Designing a nanobody against a DUF433 domain-containing protein

The surface this binder covers is a patchwork of helices and loops, with aromatic and aliphatic side chains lying among charged ones. It belongs to a DUF433 domain-containing protein from Anaerolineae, and the binder is a 126-residue nanobody. None of these designs has been made or tested, so all structures and binding effects are predictions.

Target sequence: MADQPLTLDLTKYIEKRHFGERPHIRGRRIPVALIADARHKQALDITELMEAYTLTEAEVLAALLYYAENQAEIDRYERAYADASTEDWVAHGDDSFLLR

Starting nanobody: QVQLVESGGGLVQAGDSLRLSCAASGRTSIYYVSGWFRQALGKEREFVAVIESYRGSTYYTDSVKGRFTISRDNAKNTVYLQMNSLKPEDTAVYYCARTENYIDSYSELATEADYWGQGTQVTVSS

Folding the sequences together gives this model.
């Protein structure tokens, strides 16, 4: 029999429902960008991300994979949201919550 | 599963300070958004302050800006409201609220909160 191509259905874990074009964990209001920021800027490992957000390993890995495949688009939408948001949140320190 | 217990309320005079605590217990997430609401007798509950646990981002209603400070101690799973220069119009029952989901705006906390405390009375005499 011919092998079927390997596929992974990220829609099991990721959806765009509560934050416009910004993707988040399916069934949770946890944006992919938040998970990616915690992983890459705050250096949380996979176990720490699971604990921090009460997520499964599959959910964390799906978010990180989704971000890796869509980084430019996600960063653009996050910046567009930040530019449109007029000060609903006051960040502590020099960085905004969702900006470098 | 998560229980929120407020403490630190009481009777004080105008100009005094109080510090409210909201201790979370049970199965808690490190990531959360938590805030304070207050309800004066005969009035609707109103937003006071909010903090997000990850970056410590905060927001305050206009009437408390510069007088109230929200903070958190993640090791103790506790959120504080330091209330300085208290006024009689600050008299209310203060409730803490918490969600373990992200919110885009402080106005979403009232509807997105998964947990509420039972409240603590603050009374400011003139």
């Amino acid at each position: 029999m011919a092998d079927q191509p390997l596929t992974l259905d990220l829609t099991k874990y990721i959806e765009k429902r509560h934050f416009g074009e910004r993707p988040h964990i399916r069934g949770r209001r946890i944006p992919v960008a938040l998970i990616a920021d915690a992983r890459h800027k705050q250096a949380l490992d996979i176990t720490e991300l699971m604990e921090a957000y009460t997520l499964t390993e599959a959910e964390v890995l799906a978010a990180l994979l989704y971000y890796a495949e869509n980084q430019a688009e996600i960063d653009r939408y996050e910046r567009a949201y930040a530019d449109a948001s007029t000060e609903d949140w006051v960040a502590h320190g020099d960085d905004s919550f969702l900006l470098r | 599963q998560v229980q929120l217990v407020e403490s630190g309320g009481g009777l004080v005079q105008a100009g005094d300070s109080l510090r409210l605590s909201c201790a979370a217990s049970g199965r808690t997430s490190i990531y959360y958004v938590s805030g304070w609401f207050r309800q004066a007798l005969g009035k609707e509950r109103e937003f006071v302050a909010v903090i997000e646990s990850y970056r410590g981002s905060t927001y305050y209603t206009d009437s408390v800006k510069g007088r109230f400070t929200i903070s958190r101690d993640n090791a103790k799973n506790t959120v504080y409201l330091q209330m300085n220069s208290l006024k009689p119009e600050d008299t209310a029952v203060y409730y803490c609220a918490r969600t373990e989901n992200y919110i885009d705006s402080y106005s979403e906390l009232a509807t997105e909160a998964d947990y509420w405390g039972q409240g603590t009375q603050v009374t400011v005499s003139s």

Residues are numbered sequentially along each chain, without an antibody numbering scheme. Each design makes one change to the baseline, the best design up to that point.

1. The binder's Y31, in CDR1, rests against target L34 and Y53 and forms a backbone hydrogen bond with A52. Which way does predicted affinity move with Y to W at position 31? Sharply downward. No reliable pose emerges, so there are no new contacts to inspect. The larger double ring may not fit where tyrosine does.

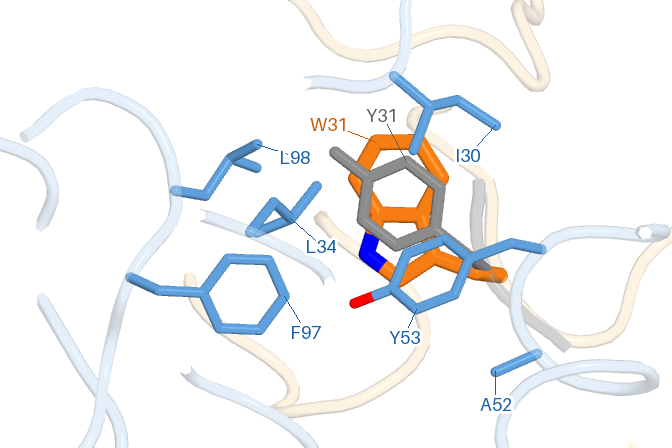
Y to W at position 31 near target L34, A52 and Y53, with the old side chain gray, the new one orange and target residues blue. Dashes in these pictures mark polar contacts in a single prediction; the description keeps to bonds found in a majority of the models.

2. In CDR3, the binder's Y102 lies against target F19, P31, L34 and F97, and its backbone hydrogen-bonds to that of R29. Should Y to K at position 102 be avoided? Yes, predicted binding drops steeply, and the binder cannot be placed with confidence. A flexible, charged chain is probably a poor substitute for a ring among these nonpolar neighbours.

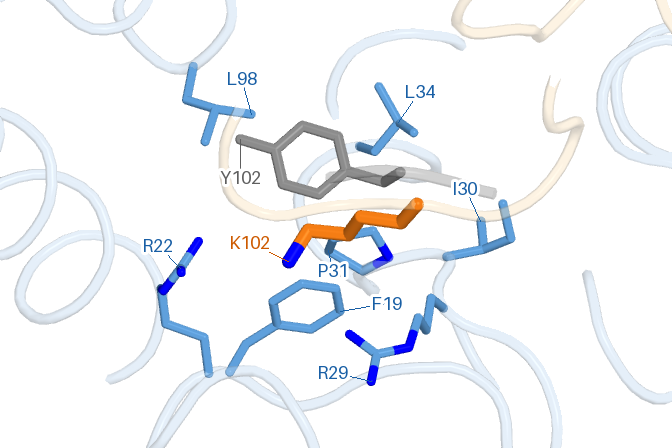
Y to K at position 102, laid onto the baseline pose near target F19, R29, P31 and L34.

3. The binder's E52, in CDR2, touches target W89 and F97. Could E to Q at position 52 cost some grip on the target? No, the modelled grip stays about as before, and the baseline stands. Glutamine keeps the W89 contact but not F97, while binder S29 and D104 gain hydrogen bonds to target T54 and Y81. The negative charge appears dispensable when the shape is preserved.

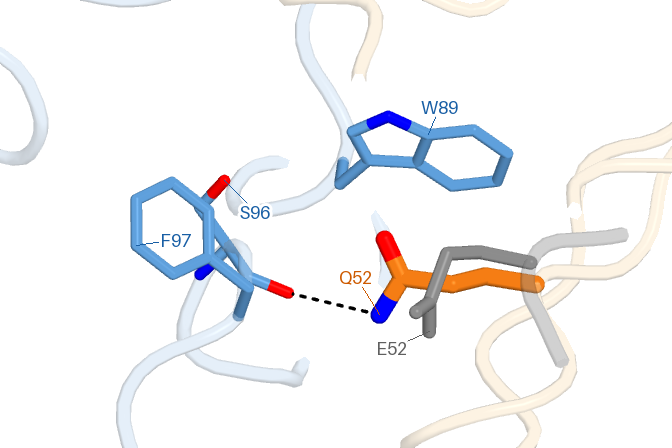
E to Q at position 52, beside target W89 and F97.

4. The binder's S105, in CDR3, only grazes target D88 and W89. If we change S to F at position 105, do we lose affinity? No, predicted affinity is roughly kept. The ring reaches target Y81 and F97, but the pose shifts and binder V50 and E52 lose contact with W89. Gains and losses may cancel, and the change is not carried forward.

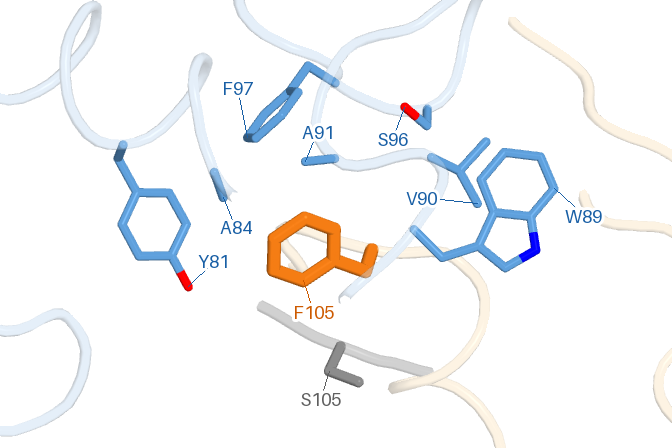
S to F at position 105, among target Y81, W89 and F97.

5. The binder's I30, in CDR1, sits against target A52 and shares a backbone hydrogen bond with it. How would binding shift with I to R at position 30? It is predicted to strengthen, and this design becomes the baseline. Arginine still touches A52 and extends to target E51, forming a salt bridge that likely explains the gain. Elsewhere, binder S29 gains a hydrogen bond to target T54, and binder R55 leaves target F97 and the like-charged K41.

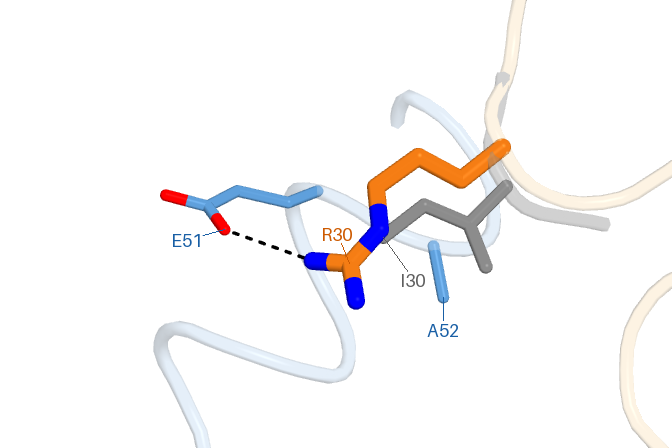
I to R at position 30, next to target E51 and A52.

6. In this baseline, binder Y102 contacts target F19, P31, L34 and L99 and keeps its backbone bond to R29. Where does computed affinity go with Y to L at position 102? Far downward, with no dependable pose. Leucine is nonpolar, so greasiness alone seems insufficient; the site may need the reach and flat face of a ring.

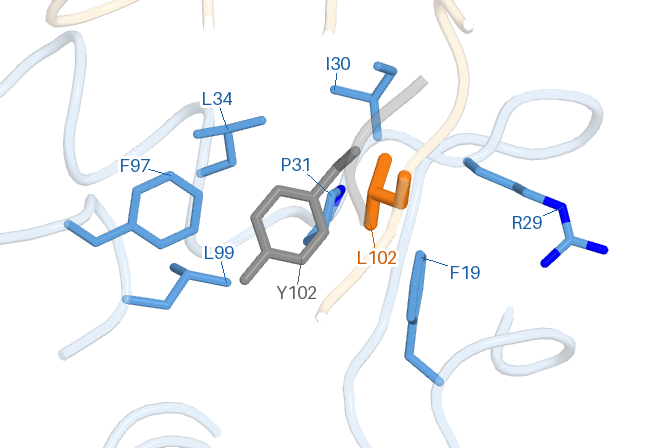
Y to L at position 102, laid onto the baseline pose near target F19, P31, L34 and L99.

7. The binder's Y106, in CDR3, just brushes target W89. Should Y to I at position 106 be avoided? Not necessarily; it is predicted to be about neutral. Isoleucine settles against W89, but that contact brings no clear benefit, perhaps because the position is peripheral. The baseline keeps tyrosine.

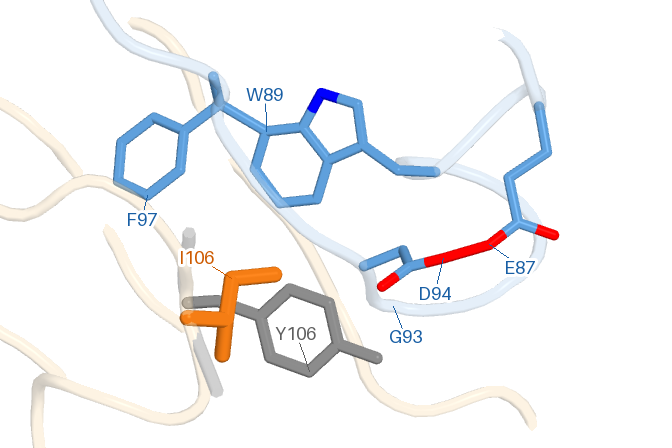
Y to I at position 106, near target W89.

8. The binder's S29, in CDR1, hydrogen-bonds to target T54 and the backbone of A52. Could S to D at position 29 cost some grip? Yes, the modelled grip loosens. Aspartate makes neither bond and hardly reaches T54. The pose shifts: binder R30 and Y31 trade contacts with target A52 for T54, and R30 comes near the like-charged target R28. Serine's small hydroxyl, which can donate a hydrogen bond, probably helps seat this loop.

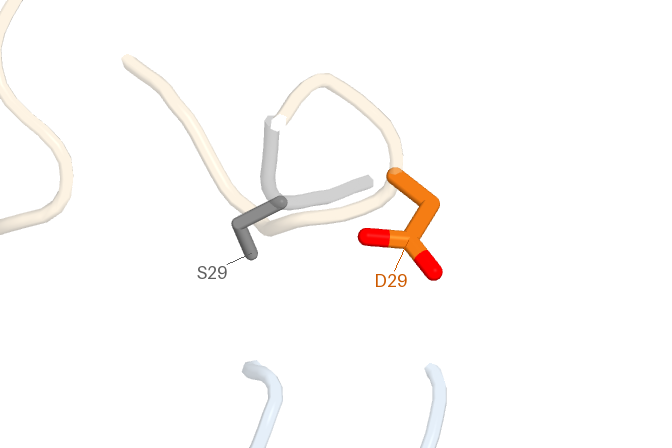
S to D at position 29, with the old binder laid onto the new pose and no target residue close enough to draw.

9. Binder Y102 still sits among target F19, P31, L34 and L99. If we change Y to I at position 102, do we lose affinity? Yes, predicted affinity falls a long way, and no trustworthy pose is found. Like leucine, isoleucine is short and branched, and presumably cannot span the patch that tyrosine covers.

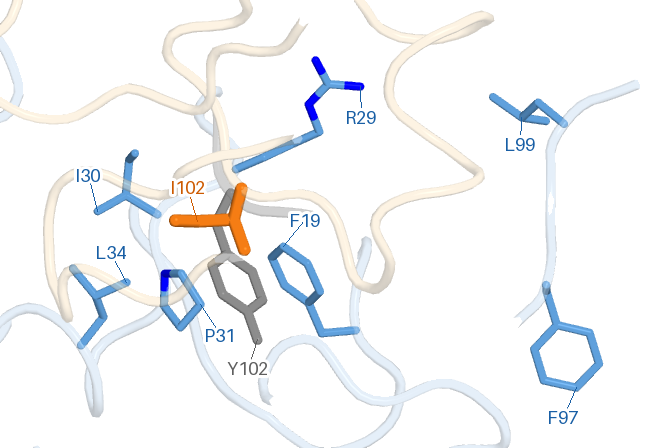
Y to I at position 102, near target F19, P31, L34 and L99.

10. The binder's I103, in CDR3, leans on target W89. How would binding shift with I to P at position 103? It is expected to weaken greatly, and the complex has no convincing arrangement. Proline restricts the backbone and lacks an amide hydrogen, so it may distort the loop carrying binder Y102 and D104 as well as disturb the W89 contact.

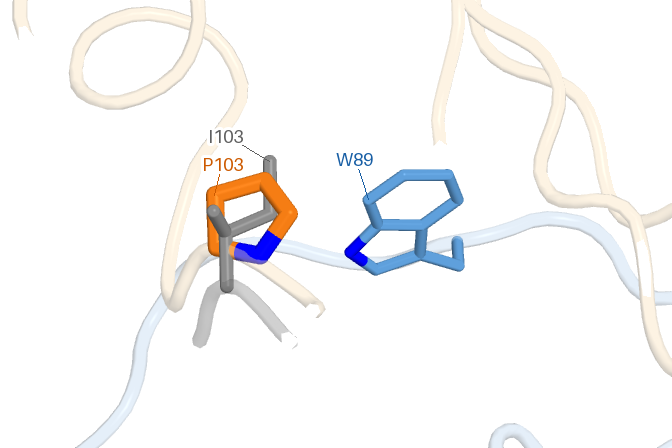
I to P at position 103, laid onto the baseline pose beside target W89.

11. The binder's Y54, in CDR2, rests on target Q42. In which direction does predicted affinity move with Y to E at position 54? Downward. Glutamate only skims target Q42 and Y53, and the pose shifts. Binder D104 gains a salt bridge with target R29, but binder Y102 loses its backbone bond to that residue. A ring likely supports the binder against this helical surface better than a carboxylate does.

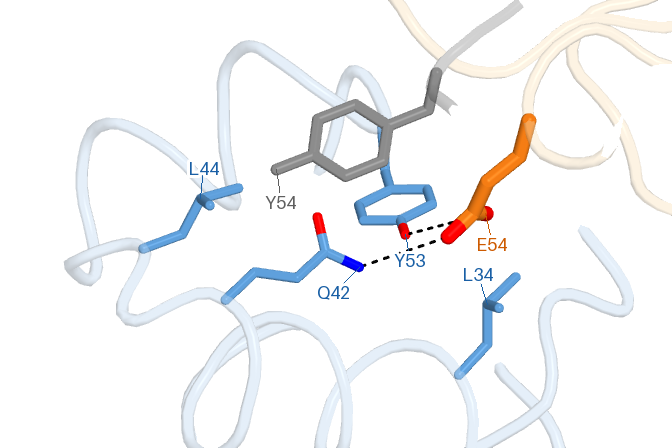
Y to E at position 54, near target L34, Q42 and Y53.

12. Binder Y102 pairs its contacts on target F19, P31, L34 and L99 with a backbone bond to R29. Should Y to M at position 102 be avoided? Yes, computed binding drops, though less than with K, L or I. Methionine keeps the backbone bond and touches F19, P31, F97 and L99, but misses L34. Binder D104 also stops packing against target Y81. A long, unbranched, nonpolar chain seems to replace the ring only in part.

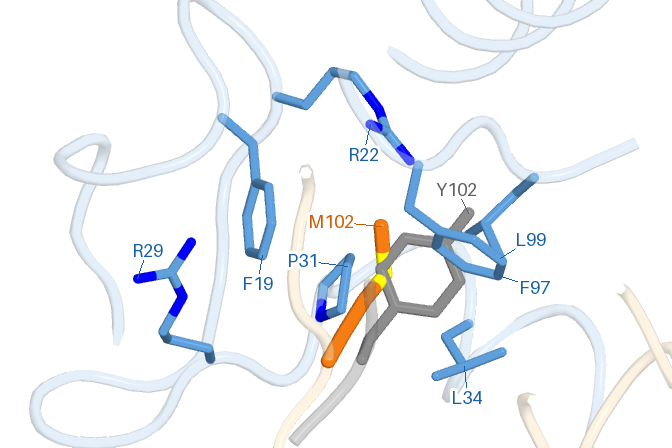
M replacing Y at position 102, among target F19, P31, L34, F97 and L99.

13. The binder's E52 lies against target W89. Could E to L at position 52 cost some grip? Yes, the predicted grip loosens drastically, leaving no credible pose. The W89 contact does not explain this, since leucine usually suits a tryptophan neighbour. As glutamine is tolerated, the position may need a polar tip or a slimmer shape.

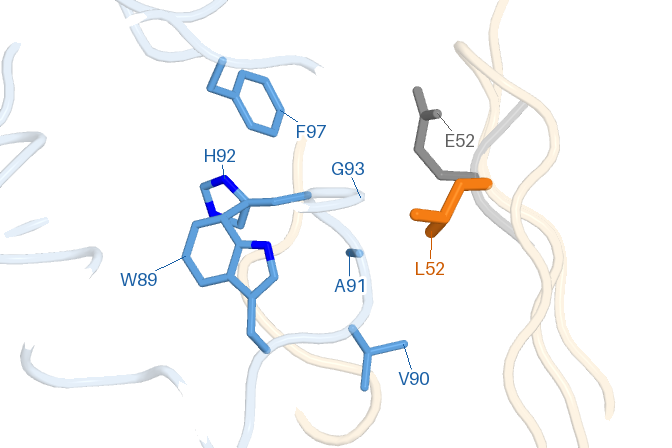
E to L at position 52, near target W89, H92 and F97.

14. Binder Y106 makes only glancing contact with target W89. If we change Y to W at position 106, do we lose affinity? No, modelled affinity holds about level, and the baseline stays. Tryptophan touches W89 just as lightly. Together with the isoleucine result, this suggests that the position contributes little to the interface.

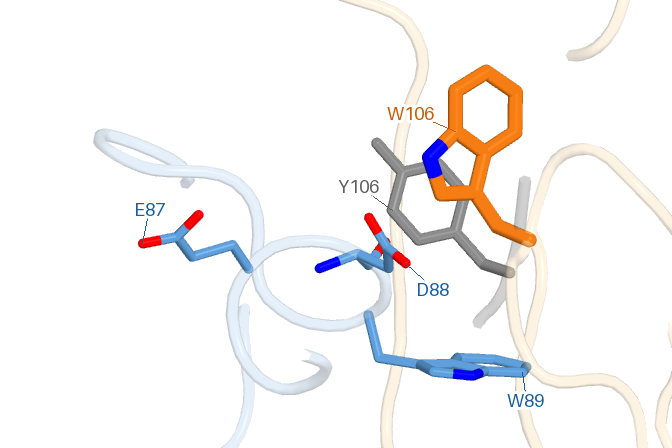
Y to W at position 106, near target E87, D88 and W89.

15. The binder's R30 contacts target E51 and A52 and forms a salt bridge with E51. How would binding shift with R to V at position 30? It is predicted to weaken. Valine touches A52 alone, and a new contact between binder Y59 and target H92 does not compensate. Both valine and the original isoleucine fare worse than arginine, which points to the value of reaching E51 with a positive charge.

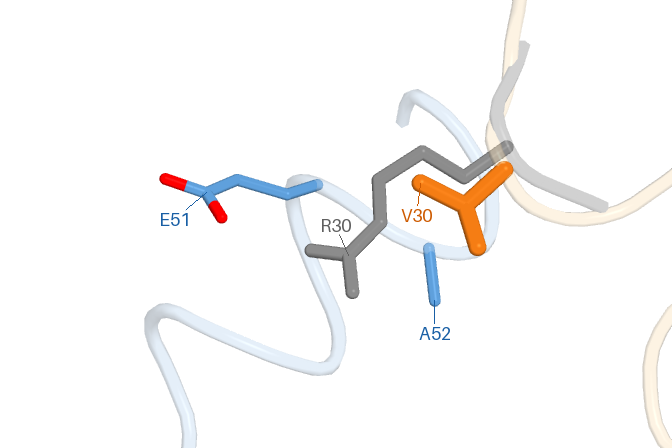
R to V at position 30, next to target E51 and A52.

16. The binder's N101, in CDR3, hydrogen-bonds to target R28 and the backbone of R29, and also lies against R29. Which way does computed affinity move with N to D at position 101? Upward, and this design becomes the baseline. Aspartate stays against R29 and forms a salt bridge with R28, though binder S57 loses contact with target W89. A negative charge in nearly the same shape probably suits these adjacent arginines.

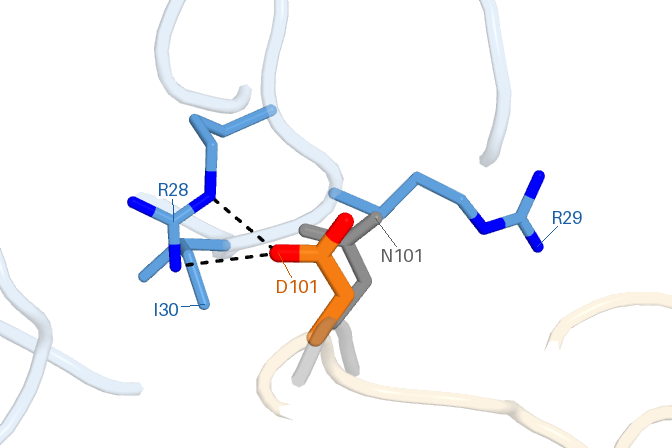
N to D at position 101, beside target R28 and R29.

17. Binder Y31 rests against target L34 and Y53, with a backbone bond to A52. Should Y to N at position 31 be avoided? Yes, predicted binding drops heavily. Asparagine keeps the backbone bond, touches A52 and Y53 and even hydrogen-bonds to Y53, but it loses L34. Since the larger tryptophan also fares badly, the site seems to want a ring of about tyrosine's size.

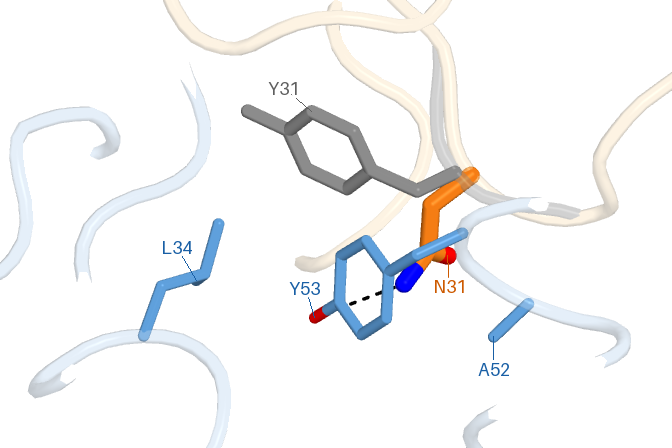
Y to N at position 31, near target L34, A52 and Y53.

18. The binder's I51, in CDR2, has no consistent contact with the target. Could I to F at position 51 cost some grip? No, the modelled grip tightens, and the change is kept. Phenylalanine has no consistent contact either, so the effect is probably indirect, perhaps through the shape of CDR2. Binder S57 regains target W89 as binder Y59 loses it, and binder T58 adds a contact with H92 and a hydrogen bond to the backbone of V90.

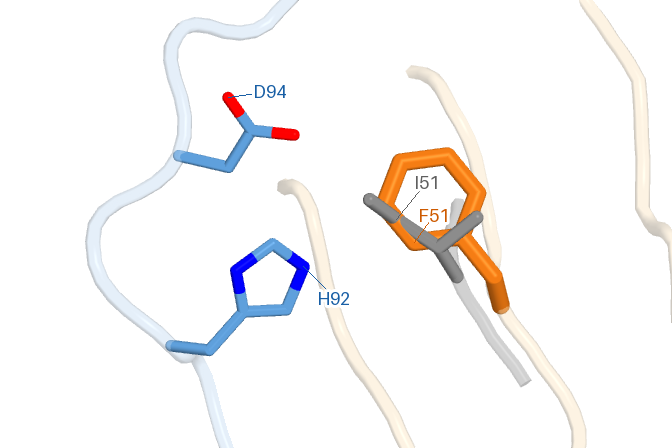
I to F at position 51, near target H92 and D94.

The best design overall is this last one, which carries I to R at position 30, N to D at position 101 and I to F at position 51. It is predicted to bind far better than the starting nanobody, although confidence in its interface is only moderate.

Final nanobody: QVQLVESGGGLVQAGDSLRLSCAASGRTSRYYVSGWFRQALGKEREFVAVFESYRGSTYYTDSVKGRFTISRDNAKNTVYLQMNSLKPEDTAVYYCARTEDYIDSYSELATEADYWGQGTQVTVSS

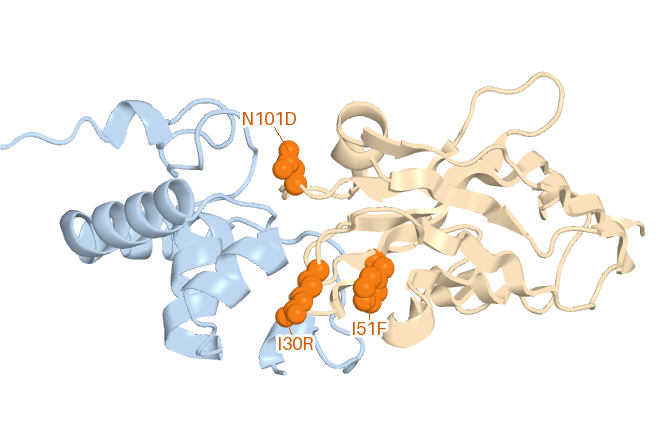
The whole final complex, with the target pale blue, the binder pale orange and the side chains that differ from the start as orange spheres.

For this target, the predictions favor a core of tyrosines: binder Y31 against target L34 and Y53, binder Y102 against F19, P31 and L34, and binder Y54 near Q42. Around them, they favor matched charges, with arginine at binder position 30 for target E51 and aspartate at 101 for target R28. Binder D104 and E112 also pair with target R22 and R29, but neither is varied here.

The predictions further favor serine at binder position 29, glutamate or glutamine at 52 and isoleucine at 103, the last two positions both meeting target W89. Phenylalanine at 51 seems to help from behind the interface, while 105 and 106 tolerate the changes tried without clear gain. They weigh against W or N at 31, non-aromatic side chains at 102, acids at 29 or 54, short nonpolar side chains at 30, leucine at 52 and proline at 103.